# Substitutions in a nanobody modelled against a bacterial galactosyldiacylglycerol synthase

Target, bacterial galactosyldiacylglycerol synthase (possibly a single domain): MITLKNKDTSETIGEITEAQLQFLRDQLEEESLEDNNYWLNRAMLEVLREQGADAELLKLLESAMASKDDIEIEW

Starting nanobody, numbered sequentially along the chain: EVQLVESGGGLVQAGGSLRLSCAASGFTSGPAYTYWYRQAPGKEREWVAAISRRGRLYYADSVKGRFTISRDNSKNTVYLQMNSLKPEDTAVYYCNVVYRDSSGRMRHYWGQGTQVTVSS

Structure prediction before any mutation:
Amino acid sequence: MITLKNKDTSETIGEITEAQLQFLRDQLEEESLEDNNYWLNRAMLEVLREQGADAELLKLLESAMASKDDIEIEW
Amino acid sequence: EVQLVESGGGLVQAGGSLRLSCAASGFTSGPAYTYWYRQAPGKEREWVAAISRRGRLYYADSVKGRFTISRDNSKNTVYLQMNSLKPEDTAVYYCNVVYRDSSGRMRHYWGQGTQVTVSS
């Protein structure tokens, strides 16, 4: 299990599997090869849904974003 | 200061094509994410297509196979080619450009929108 945190607040978002992290790596892009973070907005959540993200991963990310327009996650 | 201008909207018959442009001026940092959204009267704004900083392409299911997003970095312009248009595609189309500035903050810019009307 990998712990995800909100990069701006340091709050724990939850834990994900290695497979779920690999799915994020396959669909998203980091800003540099050294980054362990992703920026997500509502459009990118919809992209993940349409690319087949599992329901647990989506629920965790949607809950973490809550009512905001975007979030930055890190591990 | 970044400013965005959408253009290319208009009235077209069903089955027709339009190409929308999102031209950025005042751009001072590297490649940006660009998203197309649309909003029909009385409906919530919905995401349509996206192009990432490195050029990955994403489409909503409702437009896959009909719309193509592309970018010309020499002109700081992102295009949305819309083919096989349907009356359901009638909406105001907005572009949203997002980039990380030198301070590390994500900056968001929206255009004023361009009307697309598809008649049956």

All structures and binding outcomes here were predicted, and none was checked by experiment.

## 1. R54E

R54E, in CDR2, was predicted to weaken binding sharply. The binder's Arg54 had lain against target Glu29 and hydrogen-bonded to Glu29 and the Glu30 backbone. The mutant had no reliable pose, so any role of charge reversal beside this acidic loop remained uncertain.

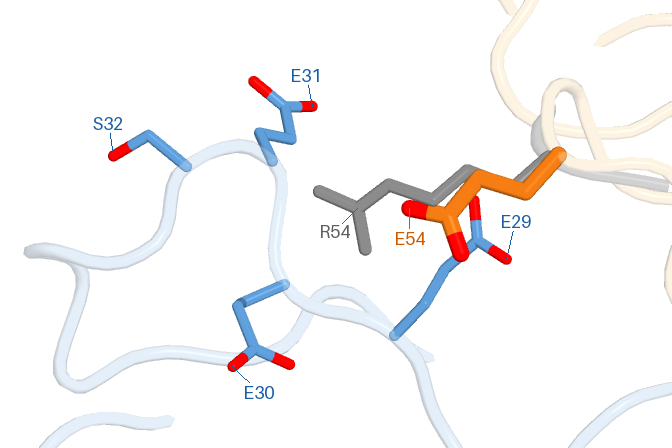
R54E overlaid on the parent pose near target Glu29, Glu30 and Glu31, with the old side chain gray, the new one orange and target residues blue. Dashes in these pictures mark polar contacts in a single prediction; some don't hold up in repeat predictions, and the text doesn't count them.

## 2. R100Y

R100Y, in CDR3, scored far below the parent sequence. Arg100 had formed salt bridges with target Glu31 and Glu72. Neutral tyrosine cannot form these, which may explain why no convincing complex emerged.

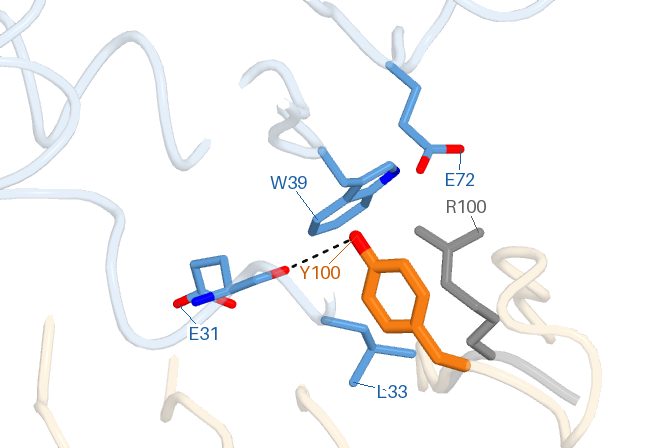
R100Y with target Glu31, Leu33, Trp39 and Glu72.

## 3. R54E, V98A, H108E

Combining R54E with the CDR3 substitutions V98A and H108E raised predicted affinity, and this mutant became the parent sequence. Glu54 kept the backbone hydrogen bond to target Glu29 despite their like charges. Ala98 and Glu108 touched target Trp39, as their predecessors had, and Glu108 added a hydrogen bond to Asn41, although it lay near the acidic Asp70. Since R54E alone had been harmful, one or both CDR3 changes apparently compensated.

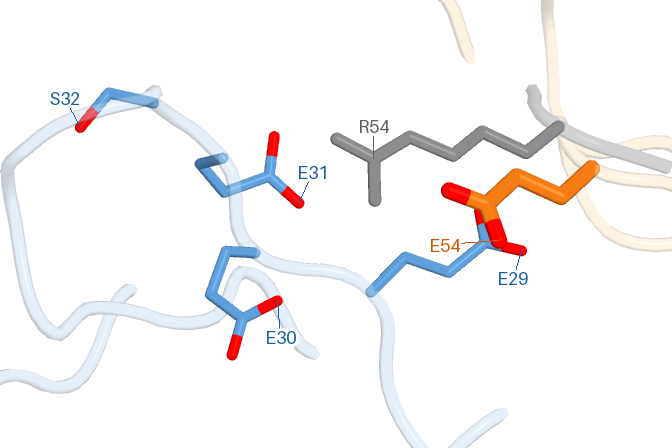
R54E in the triple mutant, with target Glu29, Glu30 and Glu31.

## 4. Y58P

Y58P, in CDR2, underperformed in silico. Tyr58 had hydrogen-bonded to the target's Gln27 backbone and rested on helical Val47 and Gln51. Proline, short and lacking a hydroxyl, reached only Val47. The binder's Arg53 also lost polar contacts with the acidic loop, suggesting wider disruption of CDR2.

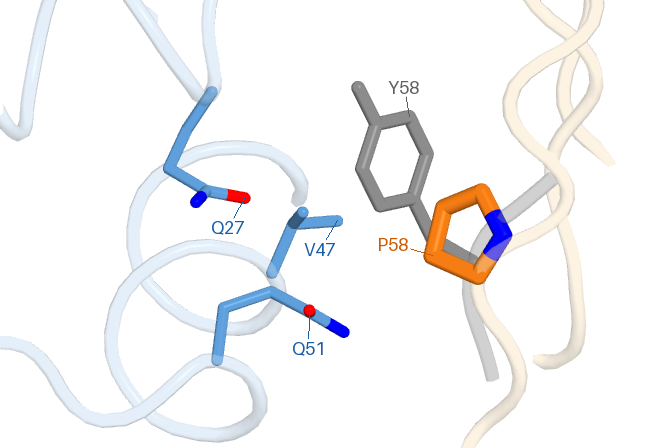
Y58P with target Gln27, Val47 and Gln51.

## 5. R100V

Predicted affinity fell with R100V. Valine only grazed target Glu31, and both salt bridges disappeared. New contacts from the binder's Tyr33 and Met106 did not compensate, suggesting that position 100 needed length and positive charge.

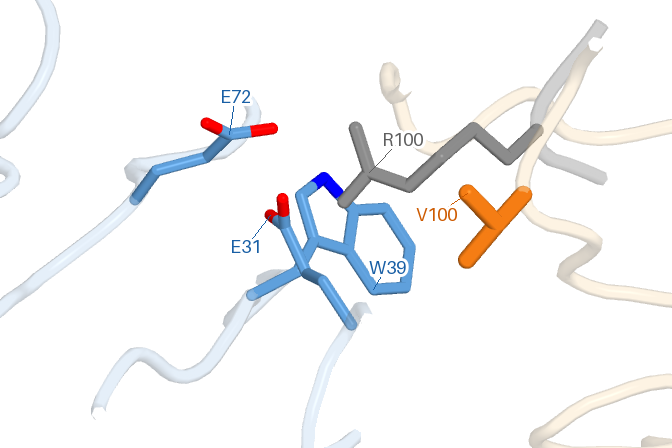
R100V with target Glu31, Trp39 and Glu72.

## 6. Y35K, Y58R, R100Y

Together, Y35K, Y58R and R100Y scored far below the parent sequence. No reliable pose was found. The mutant lacked CDR1 Tyr35, which had covered target Asn41, Ala43 and Met44, as well as the Tyr58 ring and the Arg100 charge. R100Y had already been damaging alone, so the other substitutions could not be judged separately.

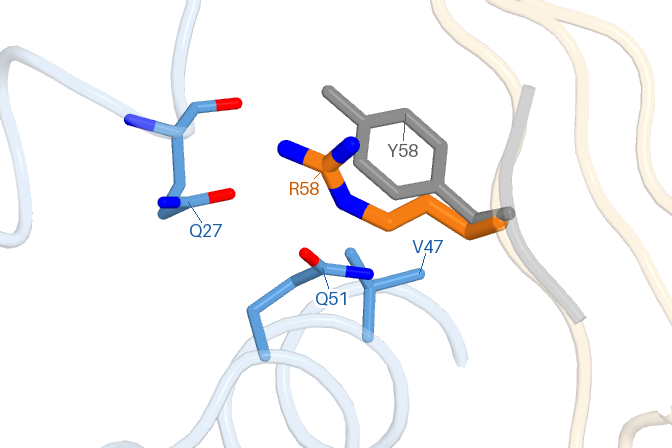
Y58R overlaid on the parent pose, with target Gln27, Val47 and Gln51.

## 7. Y33F, S52D, M106L

Y33F, S52D and M106L, one in each CDR, jointly caused a large drop in predicted affinity. In the parent sequence, Tyr33 had brushed target Glu29 and Glu31, Ser52 had hydrogen-bonded to Glu29, and Met106 had lain on Trp39. Replacing a hydrogen-bond donor with aspartate beside Glu29 was a plausible cause, but the mutant had no dependable pose and no substitution was isolated.

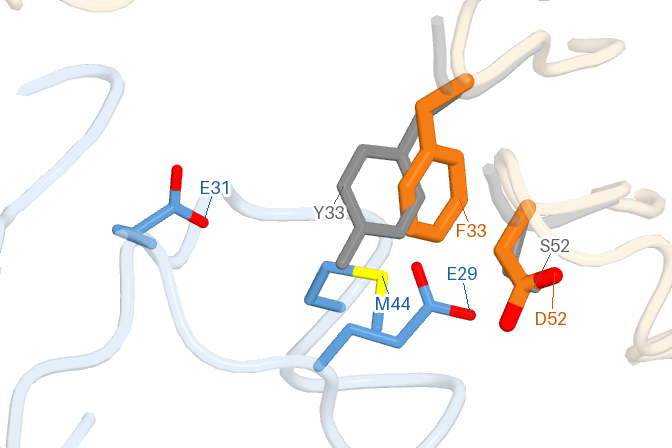
Y33F and S52D overlaid on the parent pose, with target Glu29, Glu31 and Met44.

## 8. Y33W

Y33W, in CDR1, left predicted binding essentially unchanged and was not retained. The larger ring traded marginal contact with target Glu29 and Glu31 for packing against Met44, without net benefit.

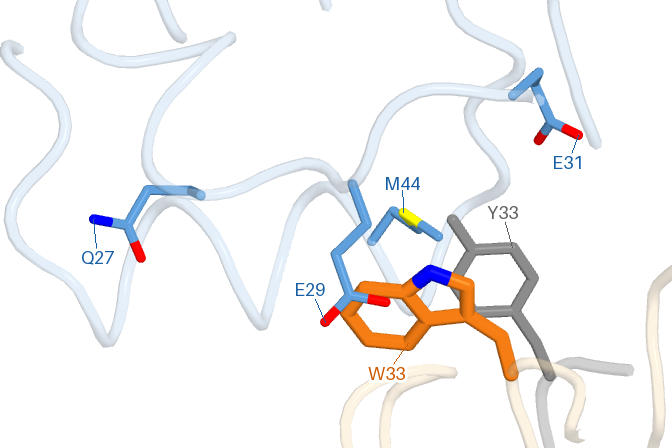
Y33W with target Gln27, Glu29, Glu31 and Met44.

## 9. R53Y

R53Y, in CDR2, was predicted to weaken binding. Arg53 had made salt bridges with target Glu29 and Glu31 and hydrogen bonds to the loop backbone. Tyrosine leaned on Glu29 and kept the bond to the Glu30 backbone, but the lost charge pairing probably mattered more.

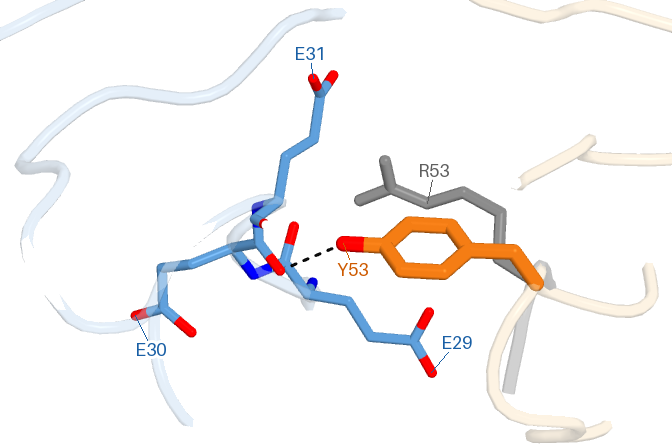
R53Y with target Glu29, Glu30 and Glu31.

## 10. Y58K

Y58K underperformed severely in silico. The mutant could not be placed with confidence. Flexible, charged lysine presumably could not replace an aromatic ring that lay on target Val47 and Gln51 while hydrogen-bonding to Gln27.

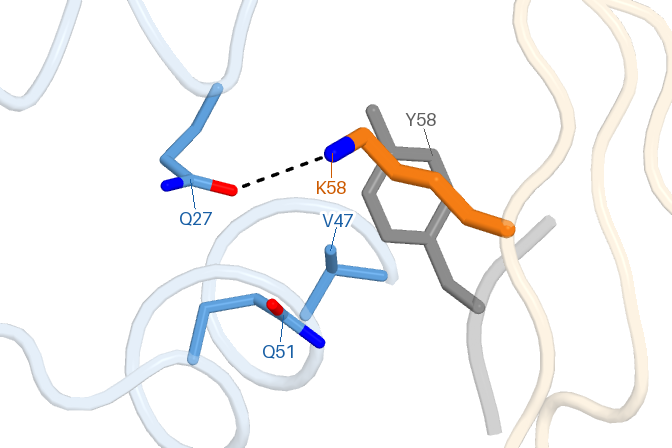
Y58K with target Gln27, Val47 and Gln51.

## 11. R53K

R53K scored level with the parent sequence, which was kept. Lysine lost the salt bridge to target Glu29 but preserved the one to Glu31 and the hydrogen bond to the Glu30 backbone. Set beside R53Y, this suggested that positive charge mattered more than arginine itself.

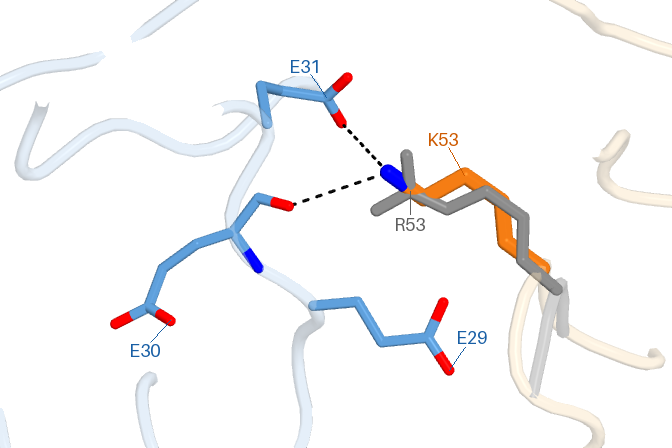
R53K with target Glu29, Glu30 and Glu31.

## 12. S52A, Y58N, R100G

Predicted affinity fell steeply with S52A, Y58N and R100G combined. The mutant, which had no trustworthy pose, lacked the hydroxyl that bonded to target Glu29, the ring on Val47 and Gln51, and the charge that paired with Glu31 and Glu72. These losses could not be separated.

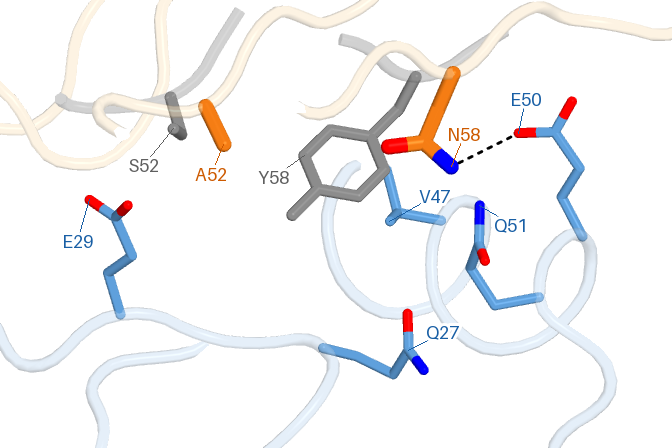
Y58N and S52A with target Gln27, Glu29, Val47, Glu50 and Gln51.

## 13. E54D

E54D made no appreciable difference in silico and was not adopted. Aspartate kept the packing and backbone hydrogen bond to target Glu29, along with the like-charge proximity, while the binder's Arg53 lost two hydrogen bonds. A bond made through the main chain would be expected to tolerate a shorter side chain.

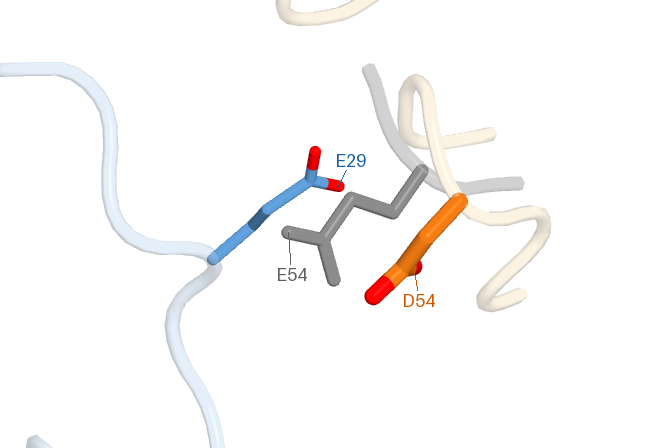
E54D with target Glu29.

## 14. R56K

R56K, in CDR2, performed on a par with the parent sequence in silico and was set aside. Arg56 had hydrogen-bonded to the backbones of target Asp26 and Gln27. Lysine kept only the Asp26 bond, and new packing elsewhere may have offset the loss.

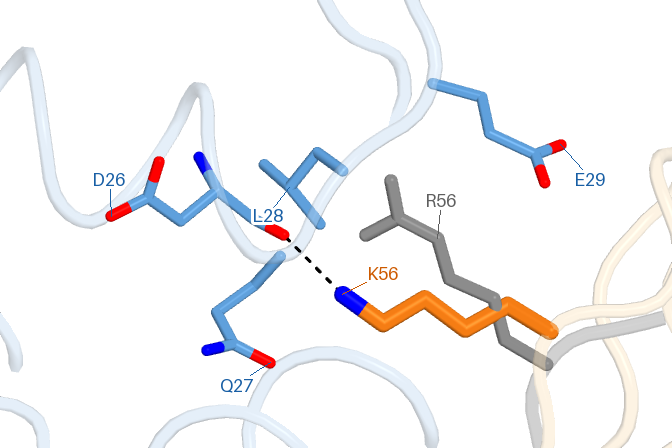
R56K with target Asp26, Gln27, Leu28 and Glu29.

## 15. A32T

A32T, in CDR1, was predicted to strengthen binding and was carried forward. Ala32 had made no stable target contact, whereas threonine touched Glu29 and Glu31 and hydrogen-bonded to Glu31. The neighboring binder residue Tyr33 gained a hydrogen bond to the Glu29 backbone and packing against Glu29 and Met44. These gains apparently outweighed Arg53's loss of its bonds to Glu29.

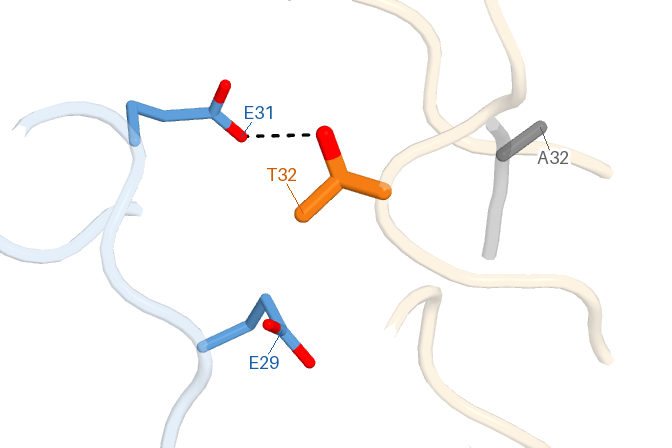
A32T with target Glu29 and Glu31.

## 16. S52T

S52T, in CDR2, outperformed the parent sequence in silico and replaced it. Threonine preserved serine's hydrogen bond and packing with target Glu29. The binder's Tyr58 gained contact with Gln51 and moved its hydrogen bond from the Gln27 backbone to that residue's side chain. The added methyl group may have adjusted how CDR2 sat, since contacts at position 52 did not explain the gain.

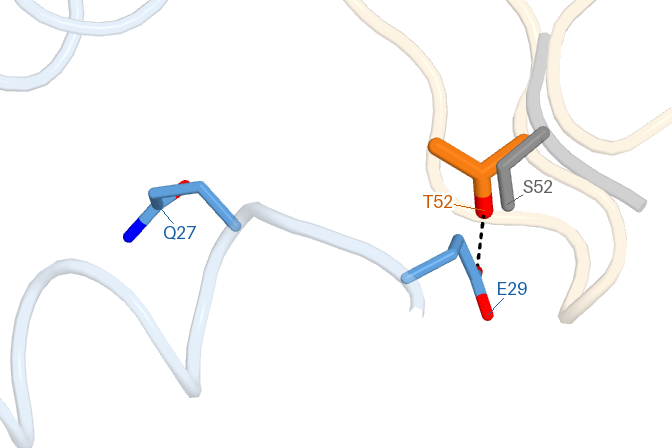
S52T with target Gln27 and Glu29.

## 17. T52R, R53K, E108L

The combination of T52R, R53K and E108L was predicted to weaken binding greatly. Arg52 bonded to the backbones of target Gln27 and Glu29 and touched Leu28, replacing threonine's side-chain bond to Glu29, while the binder's Thr32 and Tyr33 lost their Glu29 contacts. Lys53 kept the Glu31 salt bridge, and Leu108 stayed on Trp39 but lost the Asn41 hydrogen bond. R53K had been neutral earlier, which implicated the other two substitutions without distinguishing them.

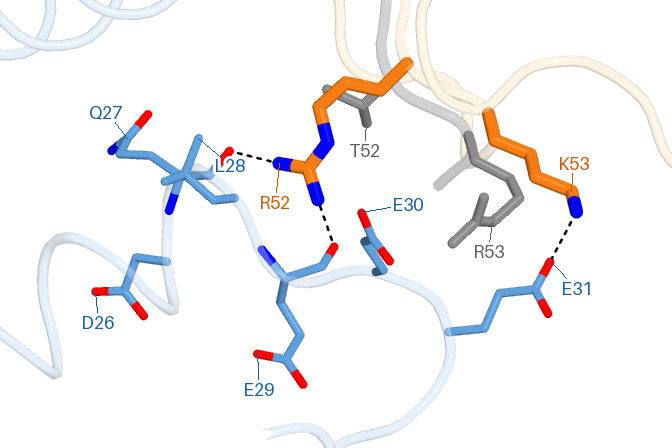
T52R and R53K with target residues Asp26 through Glu31.

## 18. G30I

G30I, in CDR1, left predicted affinity about the same and was not kept. Neither glycine nor isoleucine made lasting contact with the target, and a regained salt bridge from the binder's Arg53 to target Glu29 brought no evident benefit.

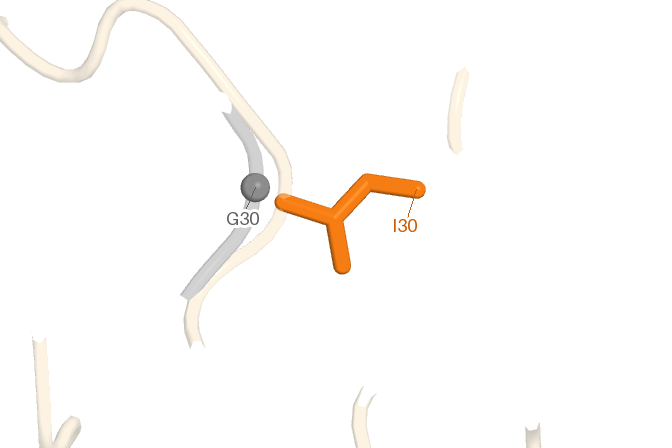
G30I, with no target residue near enough to be drawn.

## 19. A98V

A98V, which restored the starting CDR3 residue, scored far below the parent sequence. Both side chains touched target Trp39, so the contacts did not explain the difference. Branched valine may have fitted less well in this background. The reversion showed that Ala98 mattered here and suggested that it had contributed to the gain in mutant 3.

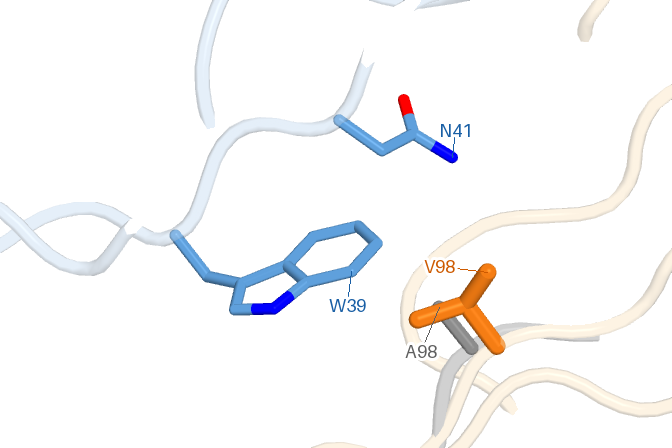
A98V with target Trp39 and Asn41.

## Final design and target preferences

The best design was mutant 16, carrying A32T, S52T, R54E, V98A and H108E. It scored far above the starting nanobody in silico, with a moderately confident predicted interface.

Final sequence: EVQLVESGGGLVQAGGSLRLSCAASGFTSGPTYTYWYRQAPGKEREWVAAITREGRLYYADSVKGRFTISRDNSKNTVYLQMNSLKPEDTAVYYCNVAYRDSSGRMREYWGQGTQVTVSS

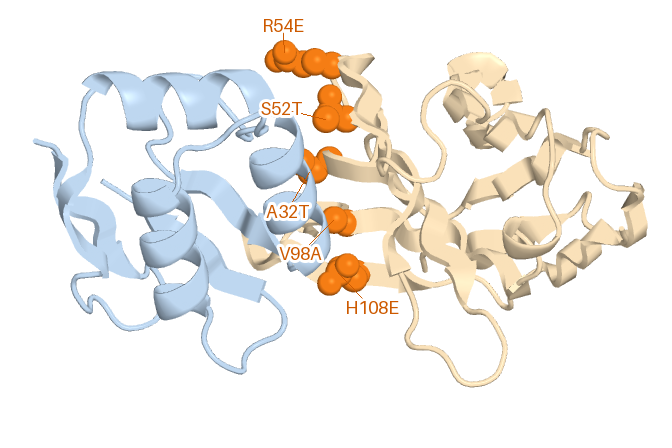
The final complex, with the target pale blue, the binder pale orange and side chains that differ from the start as orange spheres.

Around the target's acidic Glu29–Glu31 loop, the predictions favored small hydroxyl-bearing side chains and well-placed positive charges: threonine at binder positions 32 and 52, arginine or lysine at 53, and arginine at 100, bridging Glu31 and Glu72. Position 56 accepted either basic residue. Position 54 tolerated either acid once Ala98 and Glu108 were present, so charge complementarity was not a universal rule.

The target's helical patch at Ala43, Met44 and Val47 was covered by the binder's aromatic Tyr33, Tyr35, framework Trp47 and Tyr58. Of these, Tyr58 was the best supported by single substitutions, and Trp47 was untested. Against target Trp39, the predictions favored small alanine at 98, alongside Met106 and Glu108, whose individual contributions were not isolated.

The predictions disfavored removing the positive charge at 53 or 100, replacing Tyr58 with proline or lysine, and returning to valine at 98. Alanine, aspartate and arginine at 52 also appeared in poorly performing mutants, though only in combination with other substitutions.